# Mutating a minibinder against hydrogenase maturation protease

The target was a bacterial hydrogenase maturation protease.

Target sequence: MIKRALKPSAARVLVIGFGNPGRRDDGLGPAAAERLRSRRLRGVSTDADYQLNIEDALAVSRHDVVVFVDAARNLRKPYAFTPVRAAAALPPMSHTLGPEAVLAVAAELYGRTPEAWLLAIRGHRWTLGEGLSDKAEKNLALALGFLGTFLKEVRP

Starting binder sequence: RRRRFDSTADDDAERLRDMLPVFPALVAAIERRSGNPGSPRYRYLVSLLDRLEPQIIRLRARMAR

Structure prediction before any mutation:
Amino acid sequence: MIKRALKPSAARVLVIGFGNPGRRDDGLGPAAAERLRSRRLRGVSTDADYQLNIEDALAVSRHDVVVFVDAARNLRKPYAFTPVRAAAALPPMSHTLGPEAVLAVAAELYGRTPEAWLLAIRGHRWTLGEGLSDKAEKNLALALGFLGTFLKEVRP
Amino acid sequence: RRRRFDSTADDDAERLRDMLPVFPALVAAIERRSGNPGSPRYRYLVSLLDRLEPQIIRLRARMAR
């Protein structure tokens, strides 16, 4: 017996962490995504990469809620959680895509944009080398605690 | 979908698989805007295509052996 029409209408969530693990705390985004992945939360997909790419627009367009996770240099708090909107005016011919540009590409190519957020996590060390600083580890733990709560509210 | 920081043949195949569907969508979007080729949005889409195509070619070449 084949079950069809049981496709759930529950929100599909994507968490994308980006940054360079070879630059100390610039690895906070990928680290967050990987730690969240290990929790195997239902309805939550995770992705980690050095940077955002054009193909992320497809993934983004197929989800209801997207959380971008990145390291931040200029935060006074351990983390910030802010809405992200598709860029109205596309940036100059840049080879680096930001979350706003990825959303704009998703809208243009696929006609869809999700509810989108940026989880910016305060980093402290940016030199060559692997491994998060102790302060970044603490900030990451706080940010993931918050994110876990947010995800439960989105996906009860 | 999920990406690793590995540089293996499996990683290349996964990247190619993710990138291939973007190409026709991007071409279609450019064609929809071809009546206004001076627009910032049209030029941006063309720049994205210019970035995507060589990556696909390089990935295919690396996988061909």

Every structure and binding outcome described here was computed, not measured.

## Step 1: R3->N

Binder R3, in the N-terminal loop, only grazed target E34 and A48. According to the structural model, R3->N left binding essentially unaffected, so the starting design stayed. Asparagine made the same faint contacts, suggesting that the positive charge had contributed little.

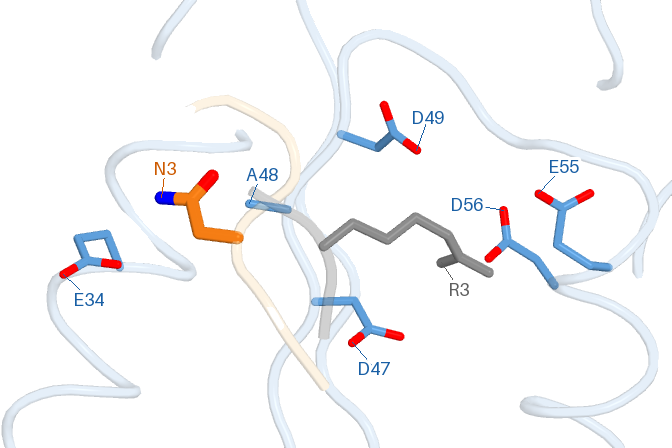
R3->N near target E34 and A48, with the old side chain gray, the new one orange and target residues blue. The close-ups each come from a single predicted structure, whose polar contacts are dashed; the text follows the consensus of the predictions, so the two can differ.

## Step 2: R41->A

Binder R41, in helix 2, lay against target L90 and formed a salt bridge with target E108. Predicted affinity improved with R41->A, and the mutation was kept. Alanine only brushed L90, but binder L45 now reached that leucine. Removing the long side chain may have allowed nonpolar packing worth more than the salt bridge.

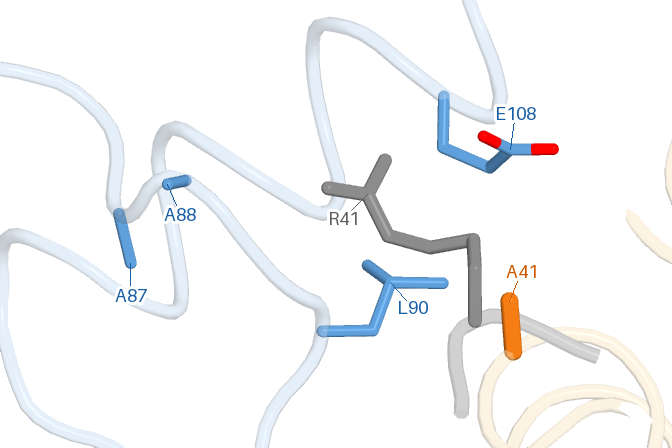
R41->A beside target L90 and E108.

## Step 3: R1->A + V22->Y + L48->Y

Binder R1 in the loop rested on target T46 and D47, V22 in helix 1 on target E55, and L48 in helix 2 on target I54. The model suggested that these mutations made the binder far less potent than the best design so far, and they were dropped. No reliable binding pose emerged, possibly because the tyrosines crowded the interface.

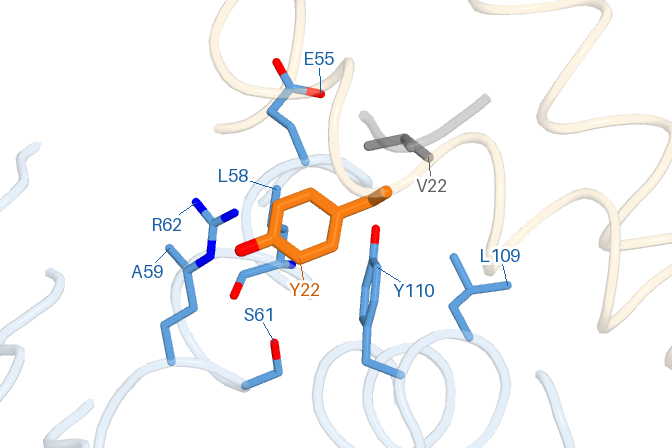
V22->Y laid onto the earlier design's pose, near target E55, L58 and L109.

## Step 4: R1->G + R4->M + F5->I

In the binder's loop, R1 touched target T46 and D47, and F5 touched target D49 and Y50. Binder R4 formed salt bridges with target D47, D49 and D56 and paired with the backbone of target A48. Predicted binding was about the same with these mutations, which were not kept.

Binder I5 had no lasting contact, but M4 settled against target P21, P30, A48, D49 and Y50. Binder R2 took over the backbone pairing, and G1 hydrogen-bonded to target R37. The loop apparently shifted, letting methionine stand in for phenylalanine.

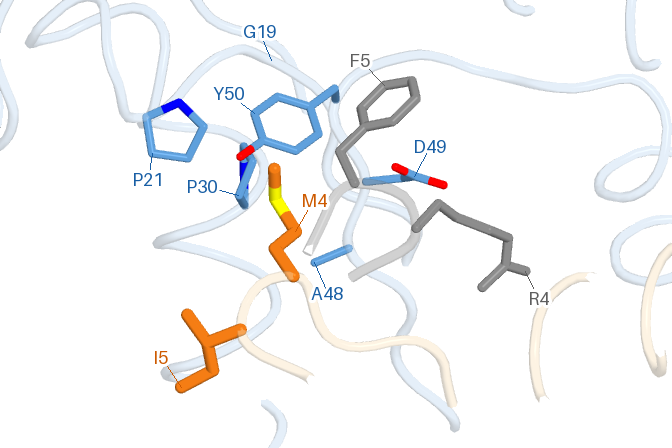
R4->M + F5->I near target P21, P30 and Y50, with the old binder laid onto the new pose.

## Step 5: F5->L + A29->M + Y44->F

Binder F5 lay against target D49 and Y50, A29 in helix 1 grazed target E108 and L109, and Y44 in helix 2 covered target L90, P91 and M93. When these mutations entered the best design so far, predicted binding declined sharply, and they were discarded. The binder could not be placed reliably, so no contacts pointed to a cause.

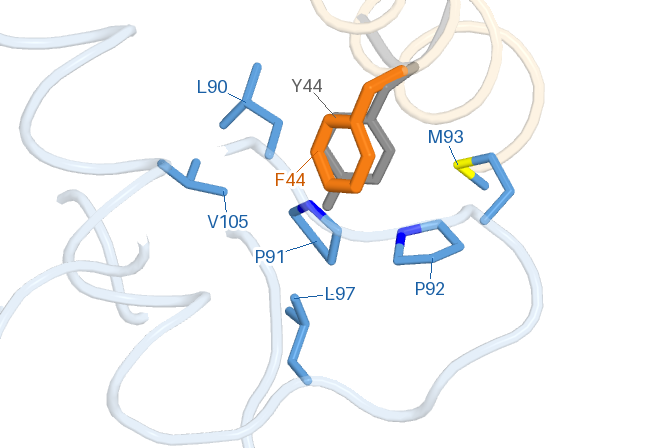
Y44->F laid onto the earlier design's pose, near target L90, P91 and M93.

## Step 6: F5->Y + D18->Y + R51->L

Binder F5 contacted target D49 and Y50, D18 in helix 1 met target E55, and R51 in helix 2 brushed target M93. According to the structural model, the combination greatly decreased binding, and it was dropped. Its pose was uncertain. Added bulk at position 5 or 18 could have interfered, but neither was tested alone.

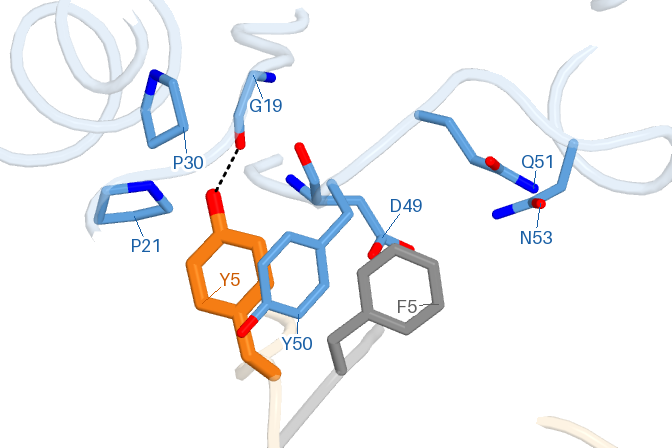
F5->Y near target P21, P30, D49 and Y50.

## Step 7: A41->F + R51->I

Binder A41 and R51 made only light contact with target L90 and M93, respectively. Predicted affinity fell far below that of the best design so far, and the pair was rejected. No dependable pose was found. A large ring at 41 may have undone the benefit of shortening that side chain, though R51->I could also have been responsible.

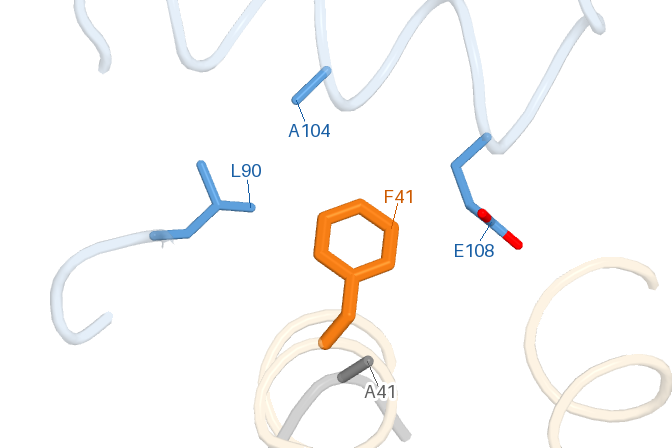
A41->F near target L90, A104 and E108.

## Step 8: F5->P + R15->K + A29->I

Binder F5 sat on target D49 and Y50, while in helix 1, R15 grazed target E55 and A29 grazed target E108 and L109. These mutations were predicted to render the binder much less potent and were not kept. The model gave no trustworthy complex. Proline restricts the backbone and isoleucine suits a helix less than alanine, so either might have disturbed the binder's shape.

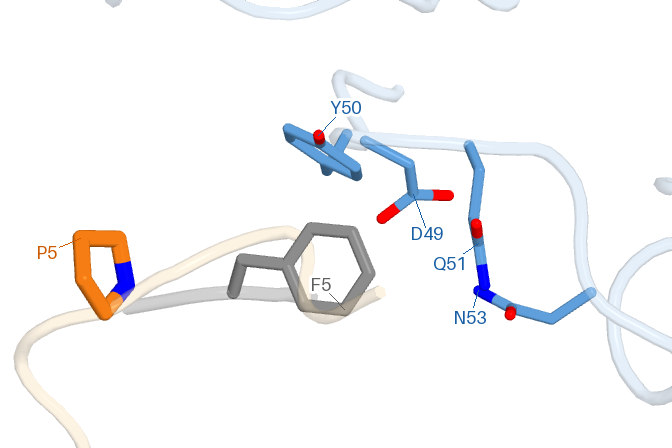
F5->P laid onto the earlier design's pose, near target D49 and Y50.

## Step 9: F5->I + D18->Y + R32->H

Binder F5 touched target D49 and Y50, D18 touched target E55, and R32 in helix 1 hydrogen-bonded to the backbone of target E108. Modelled binding suffered heavily, and the set was dropped. No clear pose remained. Unlike in step 4, F5->I had no neighbouring methionine to compensate, although the other mutations could equally have explained the loss.

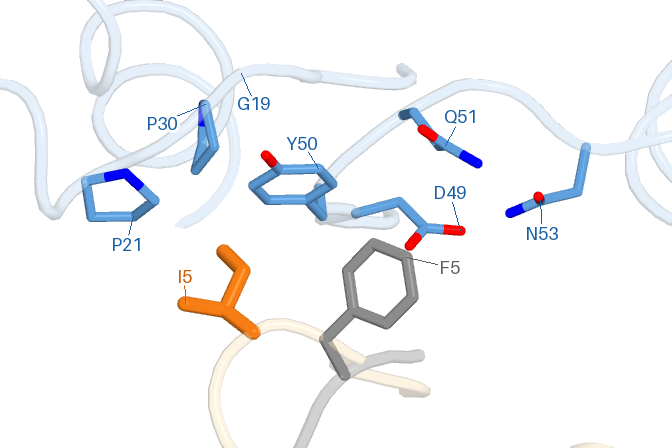
F5->I near target P21, P30, D49 and Y50.

## Step 10: V22->Y + R33->E + Y44->I

Binder V22 met target E55, R33 in helix 1 formed a salt bridge with target E108, and Y44 covered target L90, P91 and M93. When these mutations were introduced, predicted binding declined steeply, so the best design so far stood. The binder's placement was unresolved. Repulsion from E108, crowding at 22 and loss of the ring at 44 were all plausible causes.

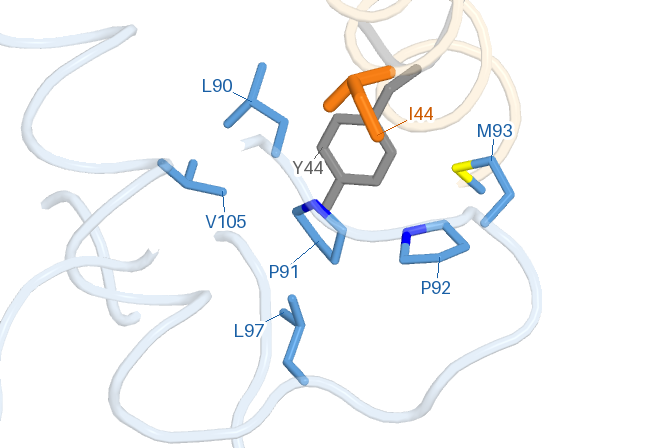
Y44->I laid onto the earlier design's pose, near target L90, P91 and M93.

## Step 11: V22->F

Binder V22 rested against target E55. According to the structural model, V22->F greatly decreased binding, and it was rejected. This mutation alone left the binder without a reliable pose. The position probably lacked room for an aromatic ring, consistent with both combinations containing V22->Y.

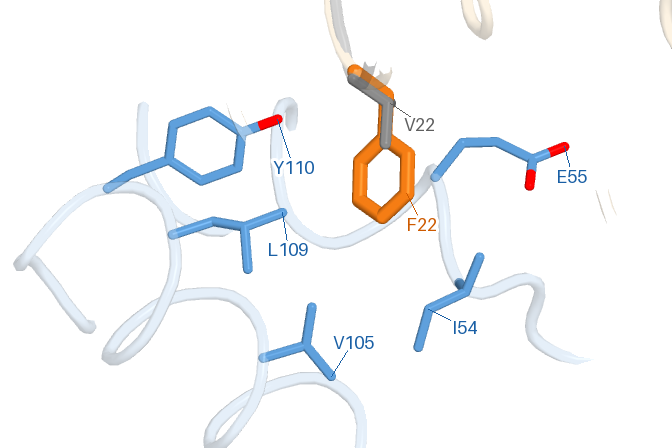
V22->F near target I54, E55, V105 and L109.

## Step 12: P21->D + Y44->F

Binder P21 in helix 1 touched target L58, and Y44 lay on target L90, P91 and M93. Predicted affinity showed a large improvement over the best design so far, and both mutations were kept.

Binder F44 nestled among target L90, P91, L97 and V105. Binder D21 still touched target L58, now joined by D18 and V22, and binder A25 reached target L109. Losing the hydroxyl may have suited the ring to this nonpolar patch, while replacing proline may have relaxed helix 1. Neither could be credited alone, and Y44->F had also been part of the unsuccessful set in step 5.

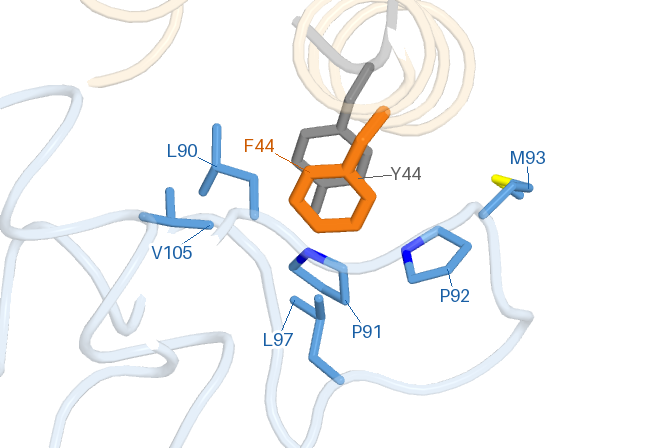
Y44->F among target L90, P91, L97 and V105.

## Step 13: R2->Y + R3->N

In the loop, binder R2 skimmed target R37, T46, D47 and A48, and R3 skimmed target T46. The pair was predicted to leave the binder about equally potent and was not kept. Binder Y2 made backbone hydrogen bonds with target D47 and A48, N3 hydrogen-bonded to target E34, and R4 engaged target A48 and D49. The contacts did not explain why no gain followed.

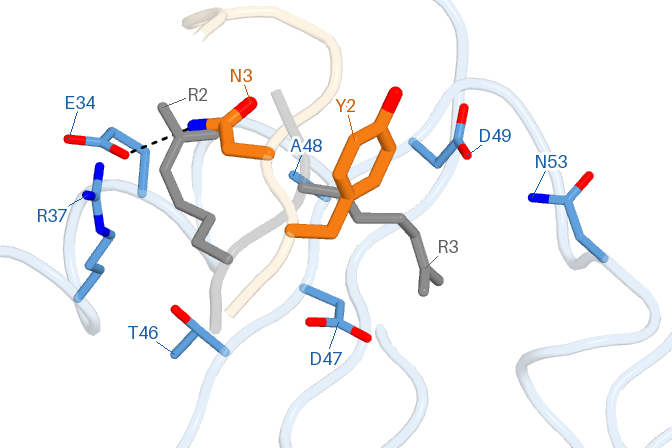
R2->Y + R3->N near target E34, D47 and A48.

## Step 14: L45->M + L48->W + R51->F

Along helix 2, binder L45 touched target L90 and E108, L48 touched target I54 and V105, and R51 hydrogen-bonded to the backbone of target S94 and H95. Computed binding suffered greatly with these mutations, which were discarded.

Binder W48 reached target I54, M93, H95 and L97, while F51 leaned on H95 without the hydrogen bonds. Binder A41 and M45 lost target L90, and V22 lost target L58. The larger side chains may have wedged the helices away from their earlier seating.

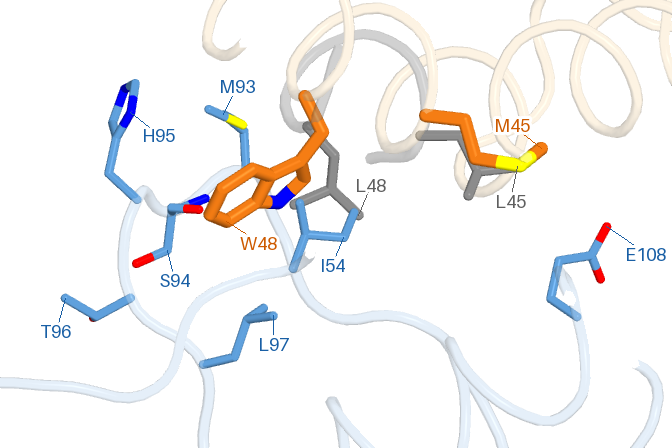
L48->W + L45->M near target I54, M93, H95, L97 and E108.

## Step 15: R1->G + R3->N + R15->L

Binder R1 had no persistent contact, R3 grazed target T46, and R15 formed salt bridges with target D49 and E55. When these mutations entered the best design so far, predicted binding improved, and all were carried forward.

Binder L15 lay against target E55, which binder D18 and M19 no longer touched. Binder G1 and N3 made only faint contacts, but R2 and R4 paired with the backbone of target A48. The loop may have fitted the target's strand better, although similar pairing brought no gain in step 13. R3->N alone had been neutral, and the source of the benefit remained unclear.

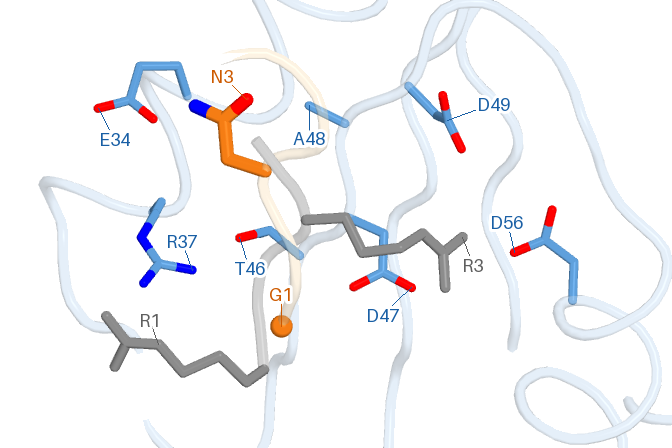
R3->N + R1->G near target E34, R37, T46, D47 and A48.

## Step 16: L48->A

Binder L48 rested on target V105. According to the structural model, L48->A increased binding, and it was kept. Alanine touched target I54, as did binder L26 and F44. Binder F44 also gained target M93, while L45 lost target E108. A small side chain probably let its neighbours close around I54, consistent with the poor showing of combinations with tyrosine or tryptophan here.

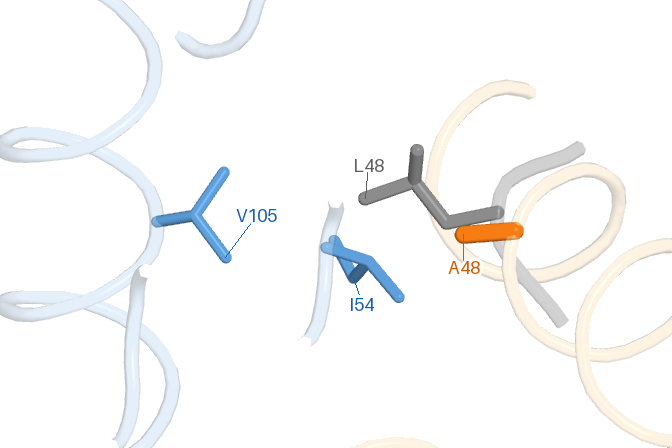
L48->A beside target I54 and V105.

## Step 17: R43->K + E53->R

In helix 2, binder R43 brushed target M93, and E53 had no stable contact. Predicted affinity showed no real departure from the best design so far, and the pair was not kept. Binder K43 brushed M93 and R53 stayed clear, suggesting that both positions were peripheral.

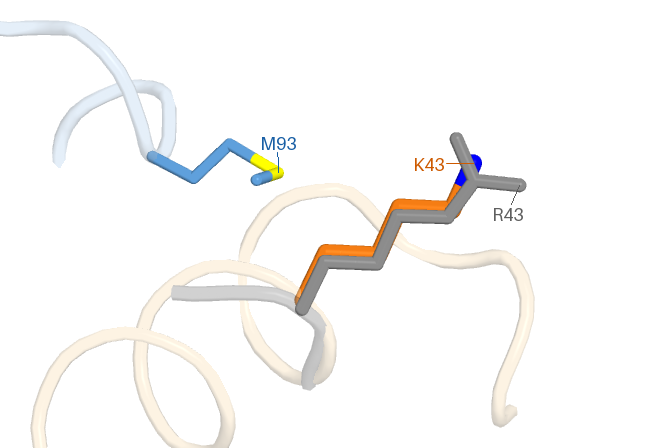
R43->K near target M93.

## Step 18: R43->K

Binder R43, in marginal contact with target M93, was next mutated alone. The model suggested an about equally potent binder, so arginine stayed. Lysine kept the same light contact, as might be expected of a charge-preserving swap, and binder M19 regained target E55 without evident benefit.

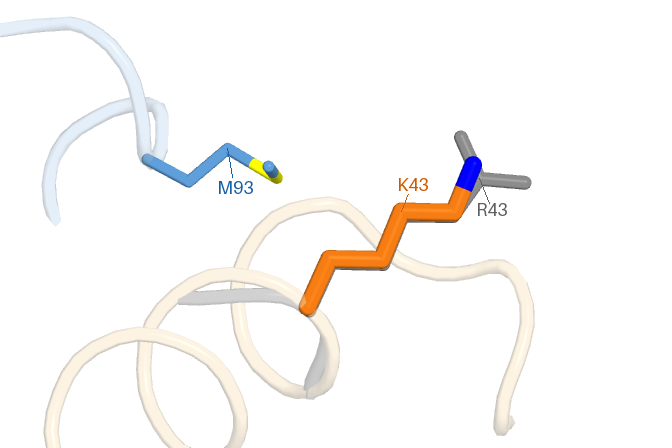
R43->K beside target M93.

## Step 19: P54->L

Binder P54, in helix 2, had no lasting contact with the target. Predicted binding was essentially unaffected by P54->L, and it was not kept. Leucine also stayed off the target. Binder M19 and L52 gained target E55 and I54, respectively, while binder D21, V22 and F44 lost target L58, I54 and M93. These shifts may have cancelled out.

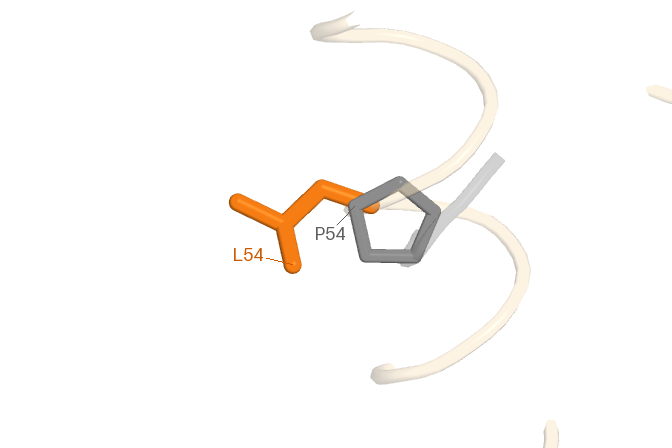
P54->L, with no target residue close enough to be drawn.

## The final design and what the predictions favor

The best design overall came from step 16 and was predicted to bind far better than the start, in a confidently modelled pose. It carried R1->G + R3->N + R15->L + P21->D + R41->A + Y44->F + L48->A.

Final binder sequence: GRNRFDSTADDDAELLRDMLDVFPALVAAIERRSGNPGSPAYRFLVSALDRLEPQIIRLRARMAR

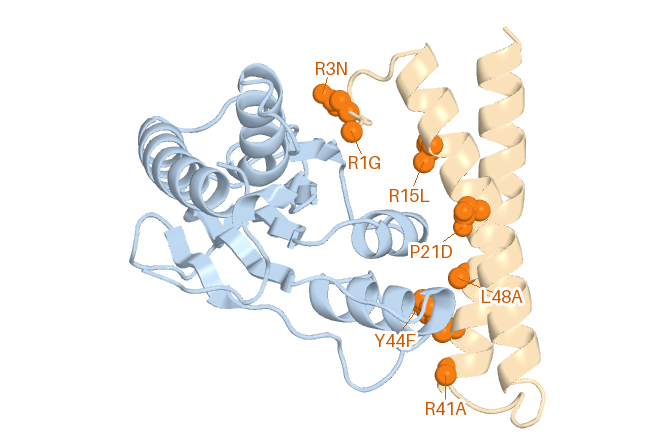
The final complex, with the target pale blue, the binder pale orange and side chains that differ from the start as orange spheres.

The predictions favor a closely fitted nonpolar core. Phenylalanine at binder position 44 covers target I54, L90, P91, M93, L97 and V105, with alanines at 41 and 48 apparently giving it and L45 room to pack. On helix 1, the aliphatic binder residues V22, A25 and L26 cover target I54, L58, L109 and Y110.

Around that core, the favored design matches the target's charges: binder D18 and D21 pair with target R62, and binder R32 and R33 with target E108. In the loop, binder R2 and R4 bond to the backbone of the target's strand and to its acidic D47 and D49. A hydrophobic side chain, binder F5 or a methionine at 4 in its place, covers target P21, P30 and Y50.

The predictions argue most clearly against an aromatic residue at binder position 22. Combined mutations also caution against large rings at 41 or 48 and against replacing F5 without a substitute. Salt bridges need not all be preserved, since those at binder 15 and 41 were lost in steps that improved predicted binding, and the mutations tried at 43, 53 and 54 offered no predicted gain.